# Designing an antibody Fv against a RelE/ParE family toxin

The target was a bacterial type II toxin-antitoxin system RelE/ParE family toxin: MPYEIILAPEAVEDLRGLRADVRQKVREAIETFLKYEPTKVSKSRIKRLRGMSRPQYRLRVDEIRVFYDVTDETVEILAIVPKLEAETWLAQEGEPDEGSSPSGNSERSI

The starting Fv, numbered sequentially along each chain: VH: QVHLVQSGSELKKPGASVKVSCKASGYDFTFFIIKWVRQAPGQGLEWMGWISVLFQDPAYAQGFTGRFVFSLDTSVDTAFLEISSLKTEDTGIYYCATRLLPPREPGSRRRRYFEVWGRGTLVTVSS VL: QSVLTQPPSASGTPGQSVNISCSGSSSISPNWFPYWYQQLPGTAPKLLIYRSDERNSGVPDRFSGSKSDTSASLAISGLRSEDEADYYCATNDSETLDFLFGGGTKLTVL

Structure prediction before any mutation:
């Protein structure tokens, strides 16, 4: 059984705002990498965001970053943003772990 | 508002086929996941699986990989359940349901799920 | 395959509190997320509780959920005659990702 993949309303609008060729690549990457193994961390595709309670994970699709959580055996897509906007988005919308402060490590290189 | 409107009751004989419809409204159909649930008379709920509109790919629960087919018609925002080679034990109410993520409420760290059910379609299989 | 076991019936009088239990088989993950559904006679099921203790929109706070590693409980305080219904626990099987319902509990308000 694959994971259910649900897009938050903001992520729906993000996806709609992509050029058609980029949107297709993102859709295909979500299906390929998140449908069965959404928590399988890799060097280049899936990263666990340390120090963050939300989002938990990031999927890389060329110049696009897909931020998501895995809850209740469901993949929740929170945002689909350009690489250049990813750190700004995390600073504005990210939720650090309780009691932790944002700190530098290699996982913040998104 | 999100609504799921199901087709009316069906009376069938063993060996026939039935196709139950579930018309969605109130949200972009592309982003629906339509779940199917069976309830035999006087019995509990049984999850059958789901279909993602975005990927147009069904997923069937164990025990529903044979005579049961989920499909879509995106031109009319409708999901279908087809049951072939009907047996008397297929008698029951068939529900469609969906779960969506609403916009995050101000000040909340969590989103509440928004879950919508159709009213069910009674399928009676009797000789 | 996982199994969710509920008592077939429960009862209480108006104003009392009742608990409805749900026990998972030994194959249930300790990190499972129980759901609770209410089904009034002749109607579709209604989601009450998700993620073990989160009330769905419009559900009164007299409904509450809790869980342990293999057990979940639905508590109904201030019992009312309109609470007479069938109650189902449910969860995702962590191995198959199938959604599983318990057998249901018929609550009678005397």

All structures and outcomes here were predicted rather than measured, and real binding may differ.

## Step 1: VH Phe31Val and VL Phe33Lys

VH Phe31, in CDR-H1, packed against target Leu7, Val12 and Leu15, while VL Phe33, in CDR-L1, lay against target Asp72. With both mutations introduced, the prediction was looser binding, so the starting design remained the baseline. Lys33 still touched Asp72, without forming a salt bridge. Val31 no longer reached Leu15, suggesting that it was too short for this hydrophobic patch.

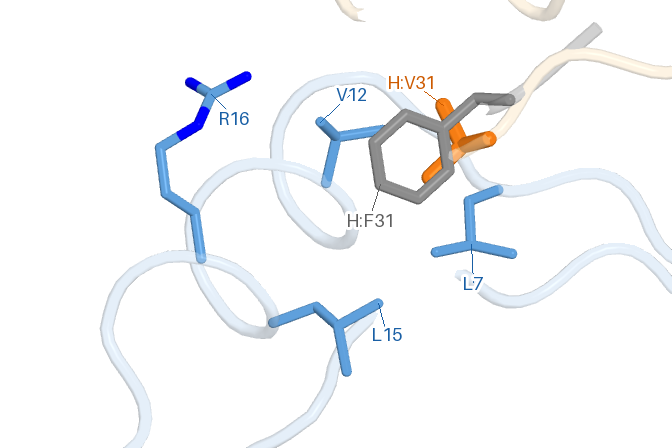
VH Phe31Val, with the old side chain gray, the new one orange, and target Leu7, Val12, Leu15 and Arg16 blue. Dashes in these pictures mark polar contacts in a single prediction; the description keeps to bonds found in a majority of the models.

## Step 2: VH Phe55Thr and VH Leu101Met

VH Phe55, in CDR-H2, rested on the target's strand residue Ile5 and helical Arg27, Ile30 and Glu31. VH Leu101, in CDR-H3, contacted target Ile6, Ala8 and Glu76. The pair likely disfavored complex formation strongly and was dropped. No reliable binding pose emerged, though small, polar threonine was plausibly a poor substitute for a broad ring.

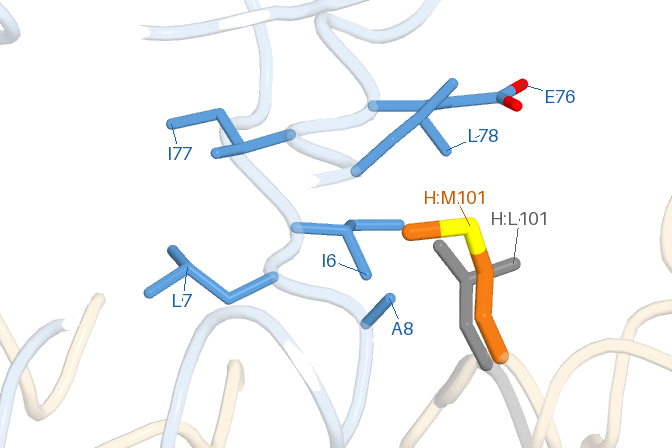
VH Leu101Met with target Ile6, Ala8 and Glu76.

## Step 3: VH Phe55Gln and VH Arg104Gln

Here the ring bridging target Ile5 and Ile30 was replaced along with VH Arg104, a CDR-H3 residue that formed salt bridges with target Glu93 and Glu95 but lay near Arg54. In this binder, the mutations sharply reduced predicted binding and were discarded. The Fv could not be placed with confidence. Lost hydrophobic burial or lost charge pairing could each have contributed.

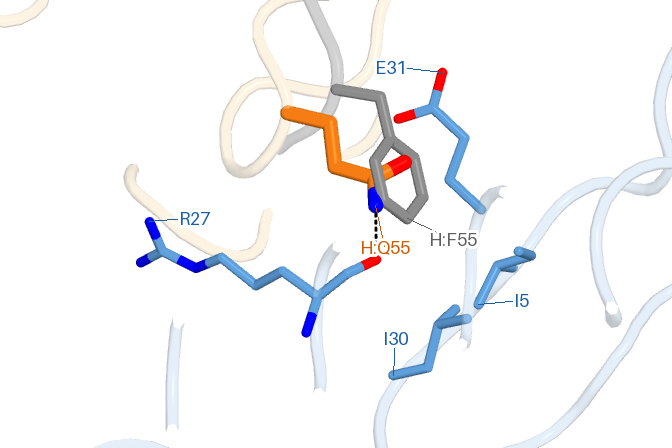
VH Phe55Gln with target Ile5, Arg27, Ile30 and Glu31.

## Step 4: VH Phe55Leu and VL Asn92Val

VH Phe55 gave way to another nonpolar residue, as did VL Asn92, which touched target Glu73 from CDR-L3. In this variant, the binder's modelled hold on the target was far weaker, and the baseline stood. The pose was uncertain, but hydrophobicity alone may not have been enough at VH 55.

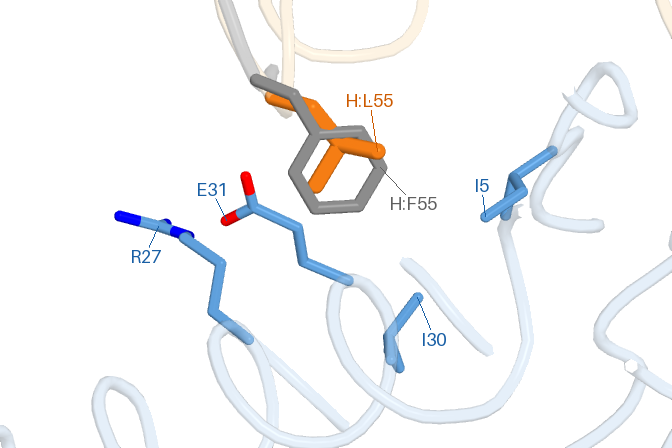
VH Phe55Leu with target Ile5, Arg27, Ile30 and Glu31.

## Step 5: VH Asp28Tyr and VH Phe55Leu

VH Asp28, in CDR-H1, formed a salt bridge with the target's helical Arg16, while VH Phe55 covered Ile5 and Ile30. On introducing both mutations, we saw much looser predicted binding and kept neither. Again there was no trustworthy pose. Tyrosine could not supply the negative charge, which may have compounded the loss of the ring at VH 55.

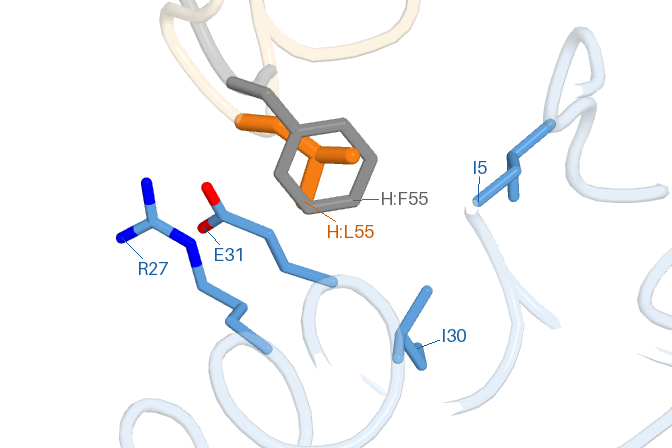
VH Phe55Leu with target Ile5, Arg27, Ile30 and Glu31.

## Step 6: VH Phe31Val and VH Phe55Leu

These mutations shrank the rings over target Leu7, Val12 and Leu15 and over Ile5, Arg27, Ile30 and Glu31. Together they likely disfavored complex formation heavily and were set aside. Val31 retained only Val12, and Leu55 only Glu31. The smaller side chains apparently left much of the nonpolar surface uncovered.

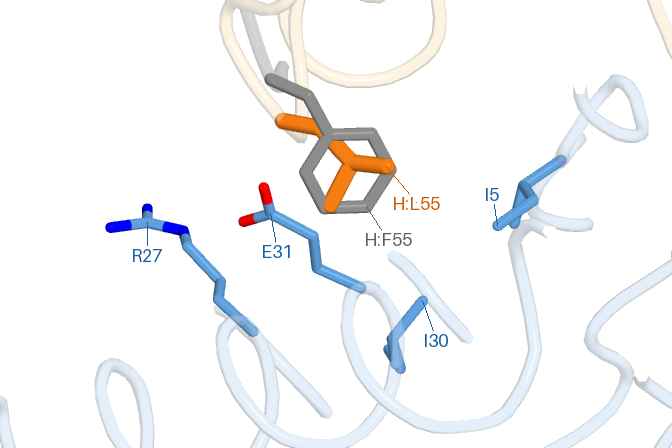
VH Phe55Leu with target Ile5, Arg27, Ile30 and Glu31.

## Step 7: VH Leu101Phe and VL Leu97Phe

VH Leu101 sat against target Ile6, Ala8 and Glu76, and VL Leu97, in CDR-L3, against target Met1, Tyr3 and Glu73. In this binder, the two phenylalanines greatly reduced expected binding, leaving the baseline unchanged. Phe97 kept the same partners, while Phe101 lost Ala8. A rigid ring may have fitted poorly, although that modest change did not explain so large a drop.

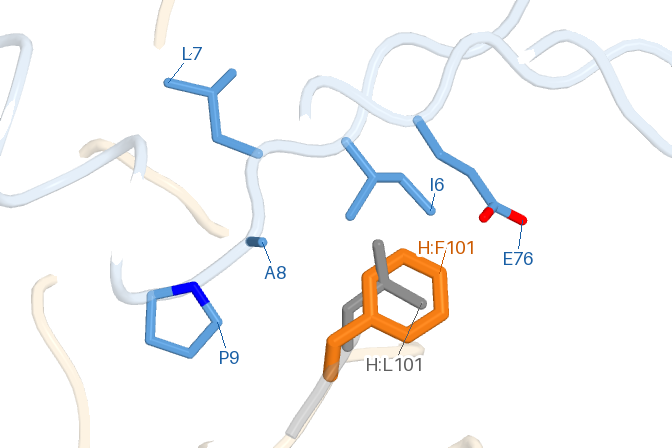
VH Leu101Phe with target Ile6, Ala8 and Glu76.

## Step 8: VH Phe55Lys and VH Pro103Gln

VH Phe55 packed between the target's strand and helix, and VH Pro103, in CDR-H3, met target Pro9. In this variant, the predicted hold on the target was far weaker, and neither mutation was retained. No dependable pose was found. A charge beside target Ile5, Ile30 and Arg27 was probably costly, and removing proline may have loosened the loop.

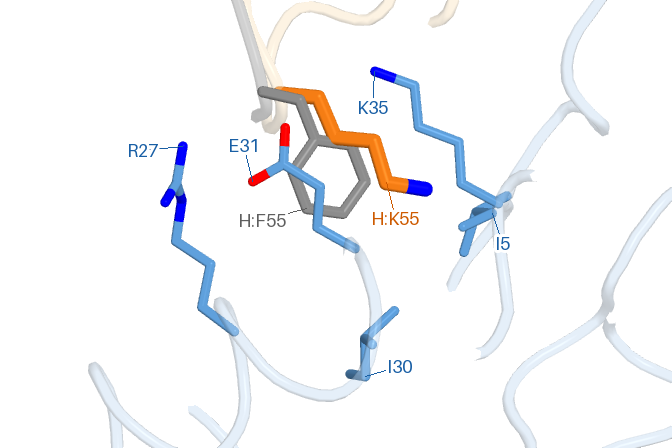
VH Phe55Lys, laid onto the earlier design's pose, with target Ile5, Arg27, Ile30, Glu31 and Lys35.

## Step 9: VH Asp57Ser and VH Glu105Gln

VH Asp57, in CDR-H2, formed a salt bridge with target Lys35 but sat close to the like-charged Glu31. VH Glu105, in CDR-H3, had no steady target contact. With both introduced, the prediction was tighter binding, and this became the baseline. Ser57 only grazed Glu31 and Lys35, Gln105 stayed clear, and VL Arg51 gained packing against target Thr71. Relieving repulsion from an acidic surface may have outweighed the lost salt bridge, though either mutation could have been responsible.

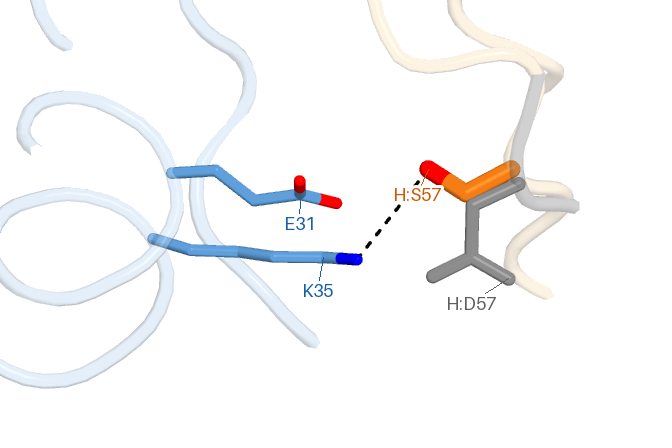
VH Asp57Ser with target Glu31 and Lys35.

## Step 10: VH Phe31Asn and VL Asn92Leu

VH Phe31 covered target Leu7, Val12 and Leu15. VL Asn92 touched target Glu73 and now also hydrogen-bonded to the Asp72 backbone. The mutations likely disfavored complex formation strongly and were not carried forward. Asn31 traded its packing for a hydrogen bond to the Leu7 backbone, while Leu92 kept only Glu73. Each side chain seemed mismatched: polar on a greasy patch, and greasy on a polar loop.

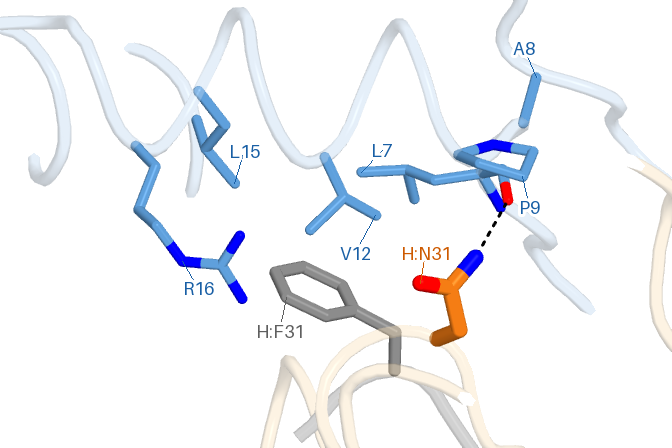
VH Phe31Asn with target Leu7, Val12 and Leu15.

## Step 11: VH Arg109Lys and VL Asp98Glu

VH Arg109, in CDR-H3, packed against target Glu95, and VL Asp98, in CDR-L3, brushed target Met1. In this binder, the pair boosted predicted binding and joined the baseline. Both new residues kept the same charges and contacts. Elsewhere, VL Asn92 gained another hydrogen bond to target Asp72, and VH Ile33 lost its packing on target Glu4. These small shifts offered no clear explanation.

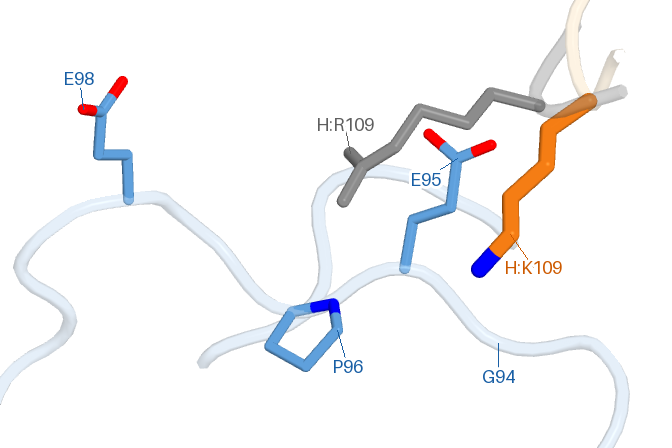
VH Arg109Lys with target Gly94, Glu95 and Pro96.

## Step 12: VH Leu101Ser and VL Thr96Pro

VH Leu101 packed on target Ile6, Ala8 and Glu76, whereas VL Thr96, in CDR-L3, scarcely reached target Met1. In this variant, the computed hold on the target was much weaker, so the baseline stayed. Pro96 made no steady contact. Ser101 hydrogen-bonded to Glu76 but lost the packing, and VH Tyr113 stopped packing on target Ile6 and Glu76. New salt bridges from VH Arg104 and Arg111 apparently could not compensate.

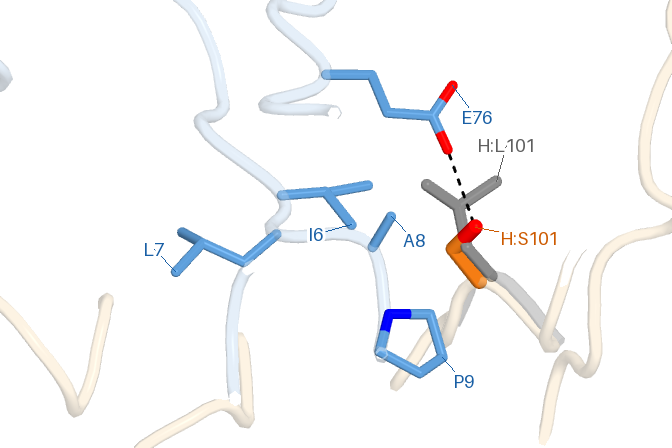
VH Leu101Ser with target Ile6, Ala8 and Glu76.

## Step 13: VH Arg111Tyr and VL Pro30Gly

VH Arg111, in CDR-H3, formed a salt bridge with target Glu10 but lay near the like-charged Arg54. VL Pro30, in CDR-L1, had no steady contact. Introducing both gave roughly steady predicted binding, and the baseline was kept. Gly30 remained out of contact, while Tyr111 packed on target Ala8, Pro9, Glu10 and Leu78 and hydrogen-bonded to Glu10. Losses probably offset this: the salt bridge, VH Arg104's backbone hydrogen bond to Glu10, and VH Tyr113's packing.

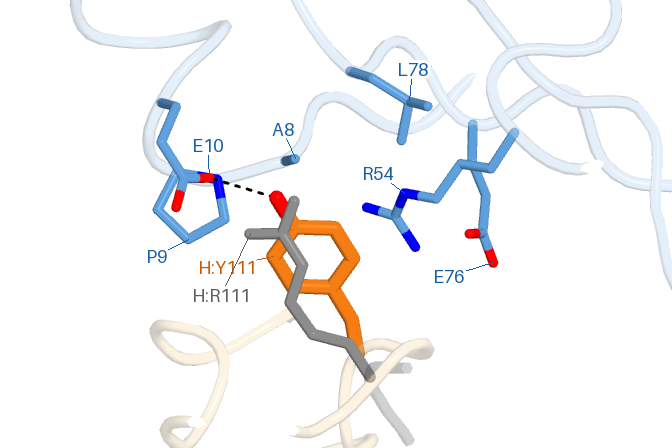
VH Arg111Tyr with target Ala8, Pro9, Glu10, Arg54 and Leu78.

## Step 14: VH Arg111Tyr and VL Asn92Val

VH Arg111 paired with target Glu10, and VL Asn92 hydrogen-bonded to target Asp72 and its backbone. This combination likely disfavored complex formation and was dropped. Tyr111 made a similar exchange of contacts, though without packing on Glu10. Val92 touched Asp72 and Glu73 but formed no hydrogen bonds, which, given step 13, was the more probable cause.

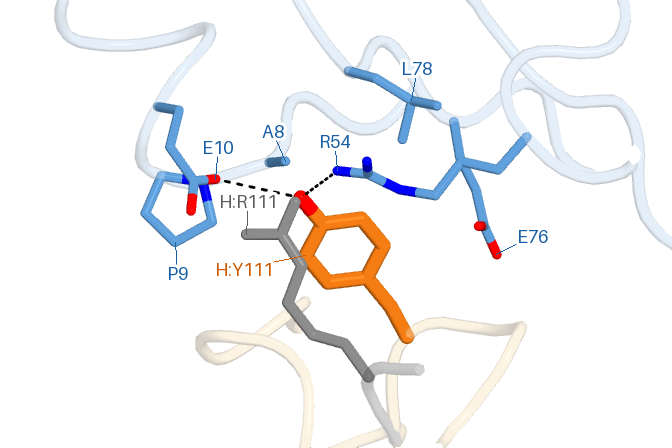
VH Arg111Tyr with target Ala8, Pro9, Glu10, Arg54 and Leu78.

## Step 15: VH Leu100Ile and VH Arg111Tyr

VH Leu100, in CDR-H3, had no steady contact, while VH Arg111 bridged to target Glu10. In this binder, the mutations did not appreciably alter predicted binding and were not adopted. Ile100 only skimmed target Ile6. Tyr111 regained the contacts seen in step 13, again at the expense of VH Arg104 and Tyr113, suggesting an even trade.

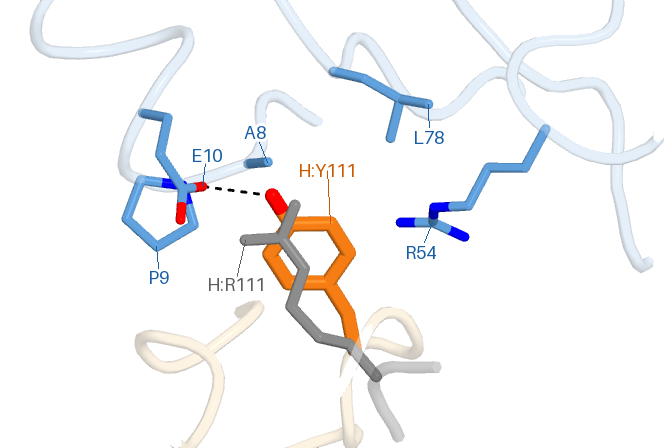
VH Arg111Tyr with target Ala8, Pro9, Glu10, Arg54 and Leu78.

## What this target wants

The best design came from step 11 and carried VH Asp57Ser, Glu105Gln and Arg109Lys with VL Asp98Glu. Its interface was confidently modelled, and it was predicted to bind better than the start: VH: QVHLVQSGSELKKPGASVKVSCKASGYDFTFFIIKWVRQAPGQGLEWMGWISVLFQSPAYAQGFTGRFVFSLDTSVDTAFLEISSLKTEDTGIYYCATRLLPPRQPGSKRRRYFEVWGRGTLVTVSS VL: QSVLTQPPSASGTPGQSVNISCSGSSSISPNWFPYWYQQLPGTAPKLLIYRSDERNSGVPDRFSGSKSDTSASLAISGLRSEDEADYYCATNDSETLEFLFGGGTKLTVL

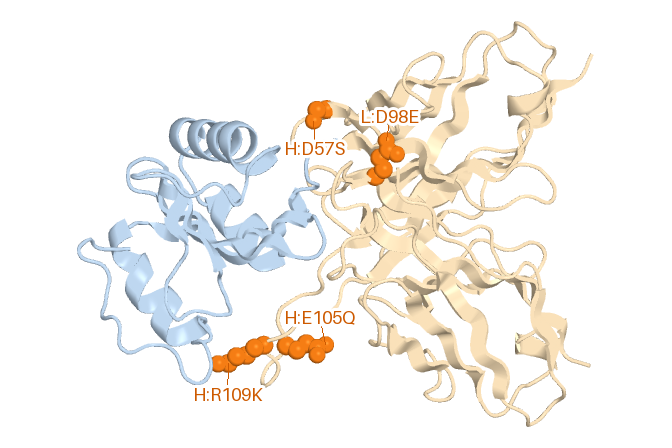
The final complex, with the target pale blue, the binder pale orange, and side chains differing from the start as orange spheres.

Because mutations came in pairs, single-position lessons remained inferences. The predictions favored phenylalanine at VH 55, against target Ile5 and Ile30, and at VH 31, over Leu7, Val12 and Leu15. They also favored leucine at VH 101, beside Ile6 and Ala8, and hydrogen-bonding asparagine at VL 92, facing Asp72.

Around these anchors, VH Trp50 and VL Leu97 covered the target's N-terminus. VH Asp28, Lys35 and Arg104 and VL Arg51 paired with target Arg16, Glu4, Glu93 and Glu76, respectively. VH 111 appeared to accept arginine or tyrosine, and neutral residues at VH 57 and 105 were favored together.

The predictions argued against smaller or polar replacements for the two phenylalanines, exchanging VH Leu101 for methionine, phenylalanine or serine, and placing a nonpolar side chain at VL 92.